Target: TRASH transcription regulator C-terminal archaeal domain-containing protein, from Planctomycetota.

Target sequence (possibly a single domain): MPPQAVAQQQTMTHQPAVASSGGVINHKLCPVMGEPLGSMGDPVPVTVGGETLFVCCRGCVKKVKADPAKYFAIARNE

Starting minibinder sequence: SPIPVEDRVDGYMEALEELLERLKRRAGERRAREMIPEIERLLEYAKTTPPSEEVAEKLKRMTYEALEVLA

The two are predicted to dock like this:
Amino acid sequence: MPPQAVAQQQTMTHQPAVASSGGVINHKLCPVMGEPLGSMGDPVPVTVGGETLFVCCRGCVKKVKADPAKYFAIARNE
Amino acid sequence: SPIPVEDRVDGYMEALEELLERLKRRAGERRAREMIPEIERLLEYAKTTPPSEEVAEKLKRMTYEALEVLA
Repeated sequence: MPPQAVAQQQTMTHQPAVASSGGVINHKLCPVMGEPLGSMGDPVPVTVGGETLFVCCRGCVKKVKADPAKYFAIARNE
Repeated sequence: SPIPVEDRVDGYMEALEELLERLKRRAGERRAREMIPEIERLLEYAKTTPPSEEVAEKLKRMTYEALEVLA
């Protein structure tokens, strides 16, 4: 049985694996349709190349993936 | 910068295409079944009509109605 959970904490406590620190863009409007995020259900995250934006519904995910540069620029410049 | 209306219309149409497929999976329910032809007619109208704020608004309203039925 694993009785010494405390001793093994040092392996995962302070080693920075910041590969997931890529940009989650802070924006309020869906870059595809211009609708406020949350107005059409829970916002849907879309990640491309380590960056993440949100769309207002699942139907927009395909649009973003077909032309990420366009929609990521719109989200950033909001 | 504001999203041009033609891009918003394209986005709404894509959203409605996805919602239409979800409604078809629930066509045993009267509300979902009756909405399917309404969405199909609206998508055809949007394909054959120049983009405009009026077209975008019609698509938006149908999108919200479909979401309500699927909720």

Every structure described here was modeled, and every binding outcome is a prediction from those models rather than a measurement.

## Design 1: G11R/E18L/Y64W

In the starting binder, G11 on helix 1 grazed target V32, M33 and K63, while E18 lay against target G59. On helix 3, Y64 hydrogen-bonded to target E35 and S39 and leaned on M40. With G11R/E18L/Y64W, the complex was predicted to be much less stable. No reliable binding mode emerged. Losing the tyrosine hydroxyl or crowding in an arginine near target K63 could each have contributed.

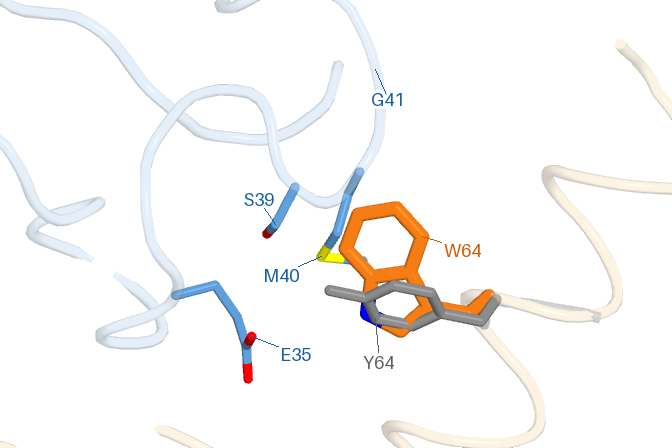
Y64W overlaid on the parent pose, with the old side chain gray, the new one orange, and target E35, S39, M40 and G41 blue. Only one of the repeated predictions is pictured each time, with dashes for its possible hydrogen bonds; the text goes by what most predictions agree on, which may be fewer bonds.

## Design 2: S1N/Y12L/L67R

Binder S1 had no steady partner, Y12 on helix 1 touched target M33 and hydrogen-bonded to E35, and L67 on helix 3 rested on target M40. The predicted effect of S1N/Y12L/L67R was a looser hold on the target. The binder's placement was uncertain, but leucine cannot supply tyrosine's hydrogen bond, and a charged arginine may suit the methionine poorly.

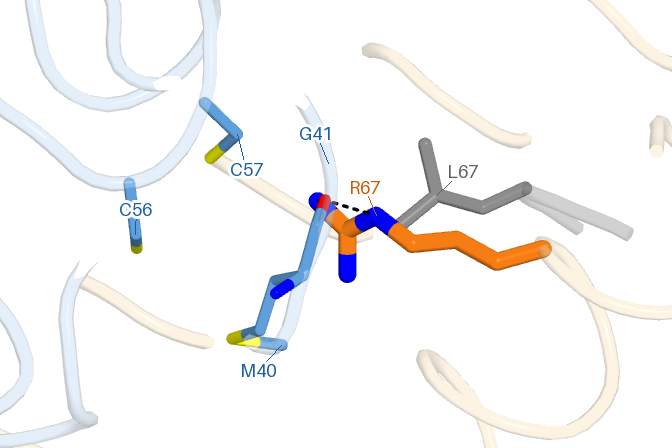
L67R with target M40, G41, C56 and C57.

## Design 3: D7E/E18I

On helix 1, binder D7 formed a salt bridge with target K70, and E18 contacted target G59. With D7E/E18I engineered in, the binder was modeled as a much looser partner, with no dependable orientation. The longer acid may have misplaced the bridge, or removing the charge at position 18 may have weakened attraction to nearby basic target residues.

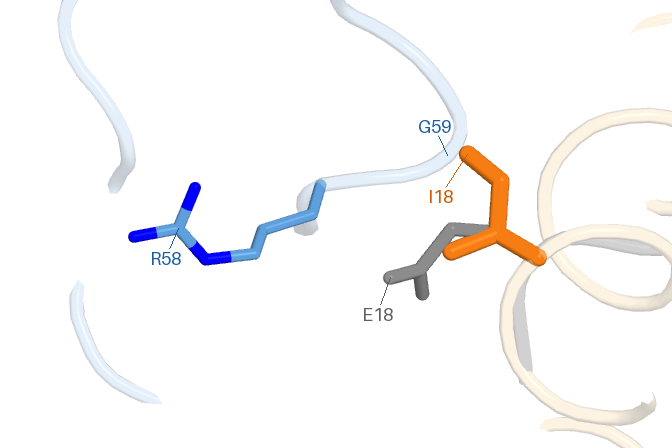
E18I overlaid on the parent pose, beside target R58 and G59.

## Design 4: I3W/G11Q/Y12M

I3, in the binder's N-terminal loop, nestled against target P31, V32, M33 and I74. Binder G11 skimmed the surface, and Y12 engaged target M33 and E35. Once the binder acquired I3W/G11Q/Y12M, the computed complex was less stable. Its geometry was unresolved, leaving tryptophan's bulk, the polar glutamine and the missing tyrosine as possible causes.

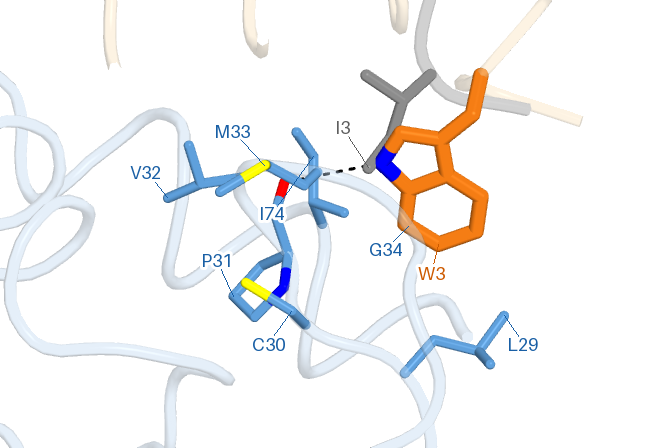
I3W with target residues including P31, V32, M33 and I74.

## Design 5: A15G

Binder A15, on helix 1, made only glancing contact with target M33, C57 and G59. The predicted effect of A15G alone was a far looser hold, and the binder could not be placed reliably. Such light contacts do not explain so large a loss. Glycine's flexibility may have destabilized the helix.

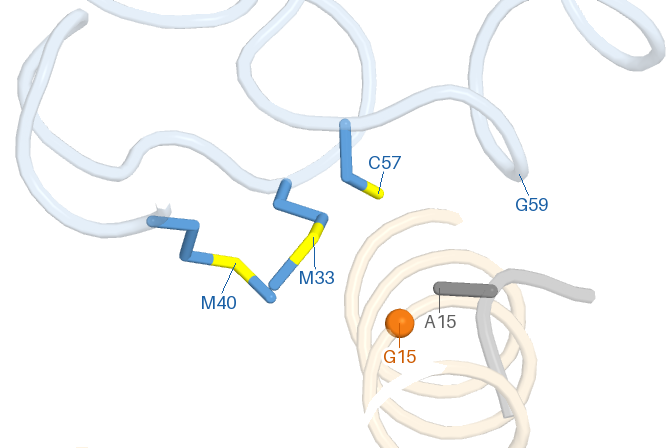
A15G with target M33, M40, C57 and G59.

## Design 6: I3M/G11L

Binder I3 sat on the nonpolar patch around target V32, and G11 just reached target V32, M33 and K63. Built with I3M/G11L, the binder was expected to be a looser partner. No trustworthy contacts were available to explain this. Both new residues are hydrophobic, so their shapes may have been the problem.

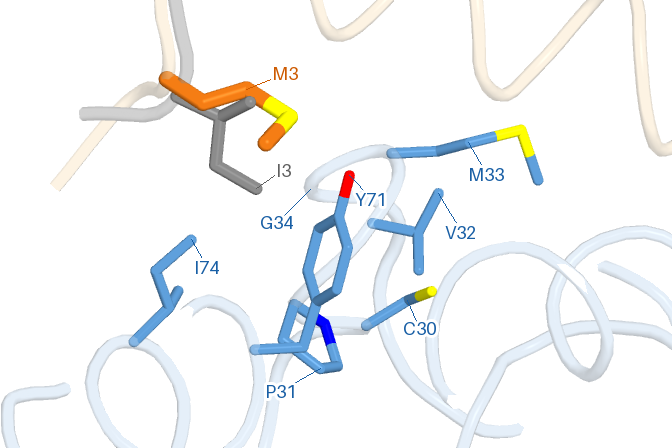
I3M overlaid on the parent pose, near target P31, V32, M33, Y71 and I74.

## Design 7: K60R

Binder K60, on helix 3, lay against target E35 and formed a salt bridge with it. With K60R, the complex was predicted to be more stable, and this became the parent sequence. Arginine kept both interactions, while binder E18 gained packing against target R58, and binder Y64 against target E35. The broad guanidinium group may have paired with the carboxylate in a way that seated both helices better.

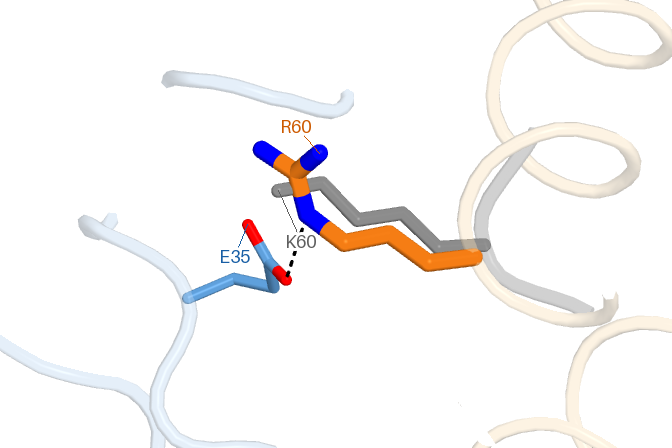
K60R beside target E35.

## Design 8: R8Y/L67Q

Binder R8 on helix 1 touched target M33, and L67 touched target M40. The modeled effect of R8Y/L67Q was a much looser hold than the K60R parent's. No clear binding mode remained. A rigid ring may have fitted poorly beside M33, and polar glutamine may have been a poor cover for M40.

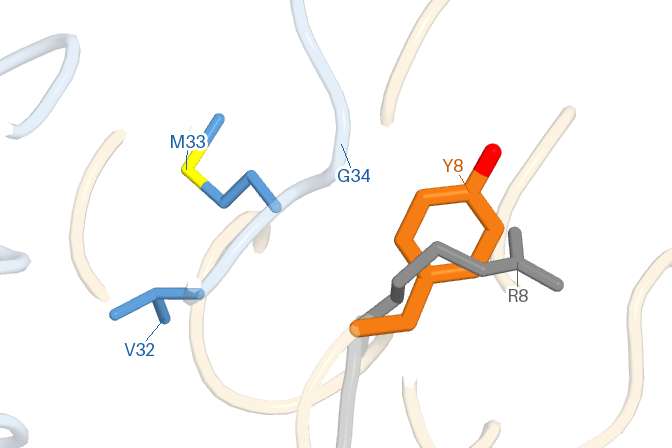
R8Y with target V32, M33 and G34.

## Design 9: R8V/G11I/T63V

Binder R8 leaned on target M33, G11 brushed target V32, M33 and K63, and T63 on helix 3 met target M40. With R8V/G11I/T63V engineered in, the binder was predicted to be a far tighter partner, and all three mutations joined the parent sequence.

The pose shifted. Binder V8 and V63 kept their methionine partners, I11 fitted against target M33, G59 and C60, and binder Y12 reached target M40. Binder D7 moved its salt bridge from target K70 to K63, while binder I3 lost target P31 and M33. Isoleucine plausibly filled space left by glycine, with the valines offering compact nonpolar surfaces. No mutation was isolated, however, and leucine at position 11 had been part of a setback in design 6, so shape or context probably mattered.

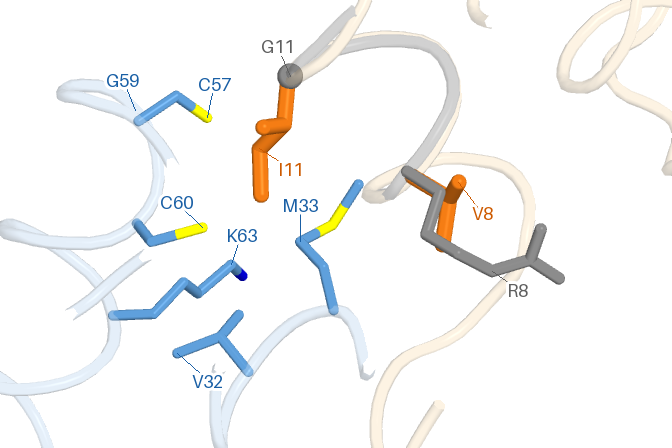
G11I and R8V, with the old binder overlaid on the new pose, near target V32, M33, C57, G59, C60 and K63.

## Design 10: I3L

Binder I3 now touched only target V32. With I3L, the computed complex was about as stable as before, and the parent sequence kept I3. Leucine contacted target V32 and K63, but binder V8 lost its contact with target M33. The gain and loss may have canceled.

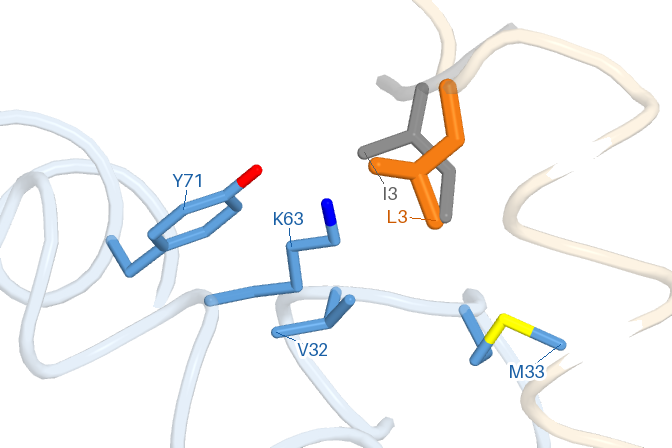
I3L with target V32, M33, K63 and Y71.

## Design 11: I11E/Y12L/E18Q

Binder I11 sat against target M33, G59 and C60. Binder Y12 spanned target M33 and M40 and hydrogen-bonded to E35, while binder E18 now formed a salt bridge with target R58. The predicted effect of I11E/Y12L/E18Q was a far looser hold, with no credible placement. Putting a charge at a nonpolar contact, removing the hydroxyl and neutralizing the bridge could all have been costly.

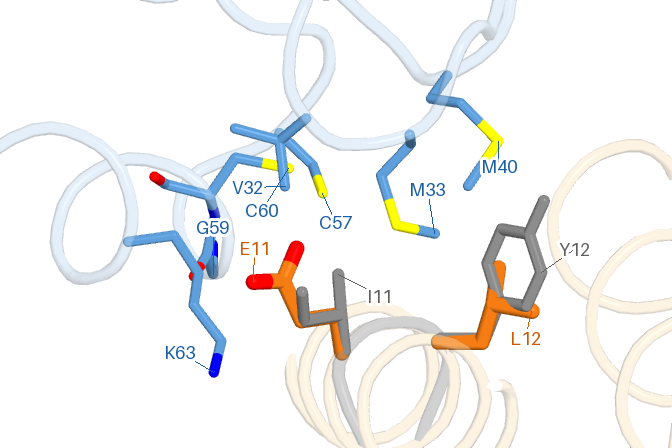
I11E and Y12L overlaid on the parent pose, with target residues including M33, M40, G59 and C60.

## Design 12: V8I/R60L

Binder V8 contacted target M33, and R60 formed a salt bridge with target E35. Carrying V8I/R60L, the binder was modeled as a much looser partner. The pose moved, I8 found no steady contact, and L60 still touched target E35 but could not pair with its charge. The lost bridge is a likely contributor, though the larger residue at position 8 may also have interfered.

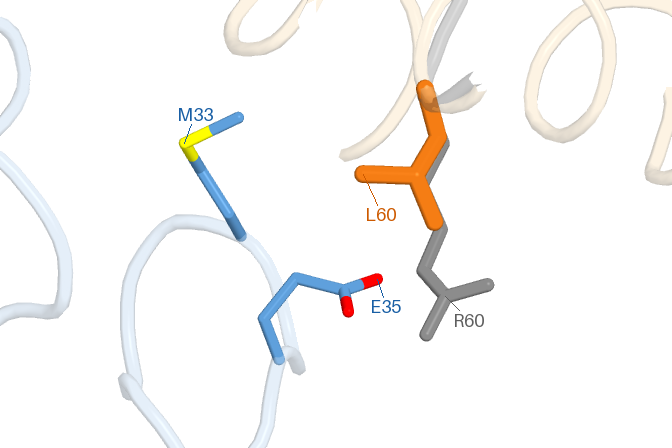
R60L, with the old binder overlaid on the new pose, beside target M33 and E35.

## Design 13: V8Y/Y12N/R60S

Binder V8 and Y12 shared target M33, with Y12 also touching M40, and binder Y12 and R60 both bonded to target E35. With V8Y/Y12N/R60S, the complex was predicted to be far less stable. Its arrangement was uncertain. Asparagine and serine were probably too short to maintain the bonds to E35, and tyrosine may again have been too bulky at position 8.

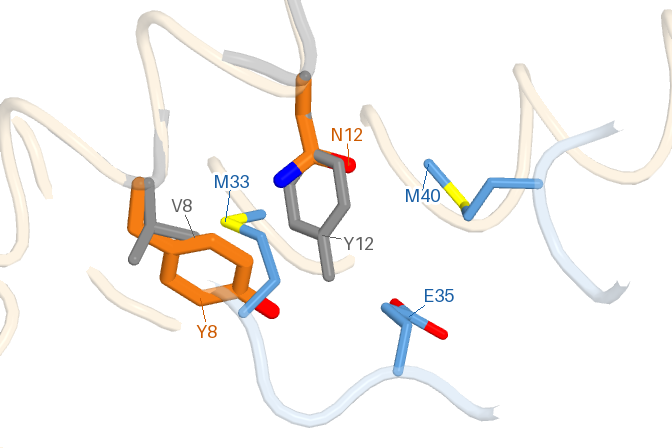
Y12N and V8Y overlaid on the parent pose, with target M33, E35 and M40.

## Design 14: S1Y/I11Q/E18Y

In this parent, binder S1 touched target M33, I11 met target M33, G59 and C60, and E18 paired with target R58. The computed effect of S1Y/I11Q/E18Y was a much looser hold, without a well-defined binding mode. As in design 11, position 11 became polar and position 18 lost its charge, suggesting a shared cause without establishing one.

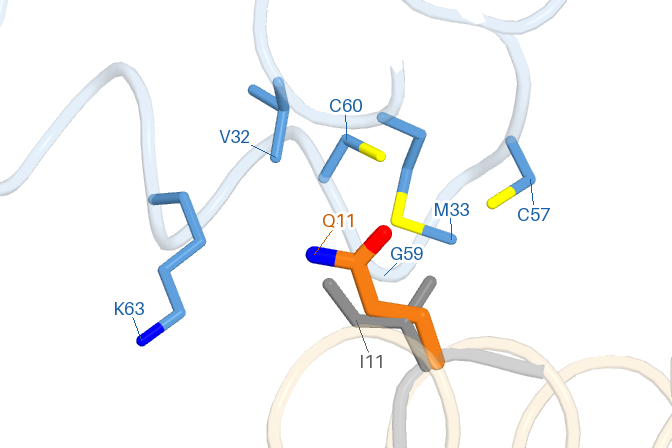
I11Q overlaid on the parent pose, with target V32, M33, C57, G59, C60 and K63.

## Design 15: A15H/L67V

Binder A15 had no steady target contact by this stage, and L67 lay against target M40. With A15H/L67V built in, the binder was predicted to be a tighter partner, and both mutations entered the parent sequence. H15 hydrogen-bonded to the backbone of target M40 and pressed against M40 and C57, while V67 kept the M40 contact. Packing against target E35 was gained by binder Y64 and lost by R60. Histidine's reach and polar ring offer a plausible explanation, although its effect was not separated from valine's.

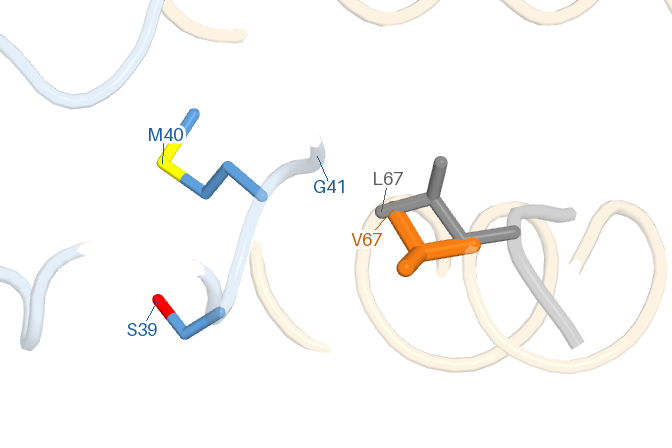
L67V with target S39, M40 and G41.

## Design 16: I3Y

Binder I3 still rested on target V32. Once the binder acquired I3Y, the modeled complex was less stable. Tyrosine made no steady target contact, although binder V67 picked up target G41. The aromatic ring probably fitted beside V32 less well than isoleucine or leucine had.

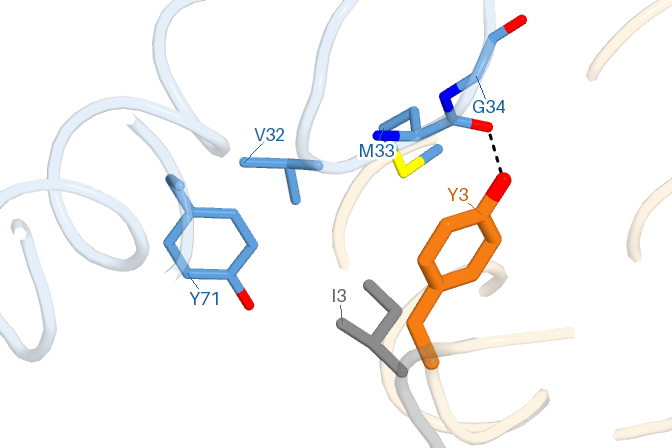
I3Y with target V32, M33, G34 and Y71.

## Overall result

Design 15 was the best, carrying R8V/G11I/A15H/K60R/T63V/L67V. Its interface was modeled with confidence, and its predicted binding was far better than that of the starting binder.

Final sequence: SPIPVEDVVDIYMEHLEELLERLKRRAGERRAREMIPEIERLLEYAKTTPPSEEVAEKLRRMVYEAVEVLA

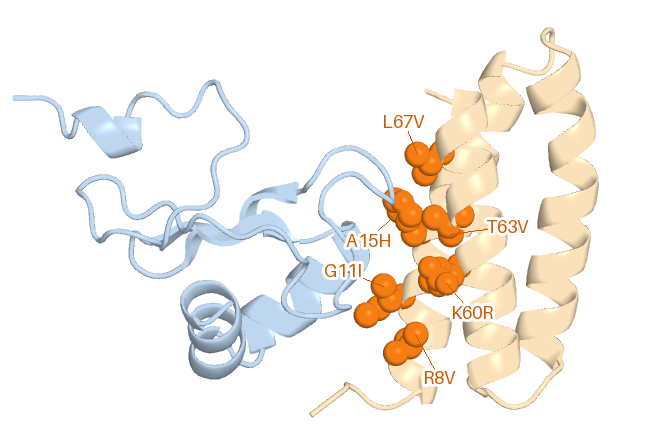
The final complex, with the target pale blue, the binder pale orange and side chains that differ from the start as orange spheres.

## What the predictions favored

The predictions favored compact nonpolar side chains around the target's interface methionines: binder V8 and I11 at M33, with I11 extending to target G59 and C60, and binder V63 and V67 at M40. Binder Y12 spanned both methionines, and H15 added a hydrogen bond to the target backbone. The mutations among these arrived in groups, so their individual contributions remain uncertain.

Around that core, the favored binder matched its acids D7, E14 and E18 to target K63, K62 and R58, respectively, and offered the Y12 and Y64 hydroxyls to target E35. Arginine was preferred to lysine at binder position 60, although it was not among the final steady contacts. Either isoleucine or leucine suited position 3.

The clearest things to avoid, each predicted to weaken binding on its own, were glycine at binder position 15 and tyrosine at position 3. On the weaker evidence of combined mutations, the predictions also disfavored polar or charged residues at 11 and 67, tyrosine or isoleucine in place of V8, replacing Y12 or Y64, and removing the charge at 18 or 60.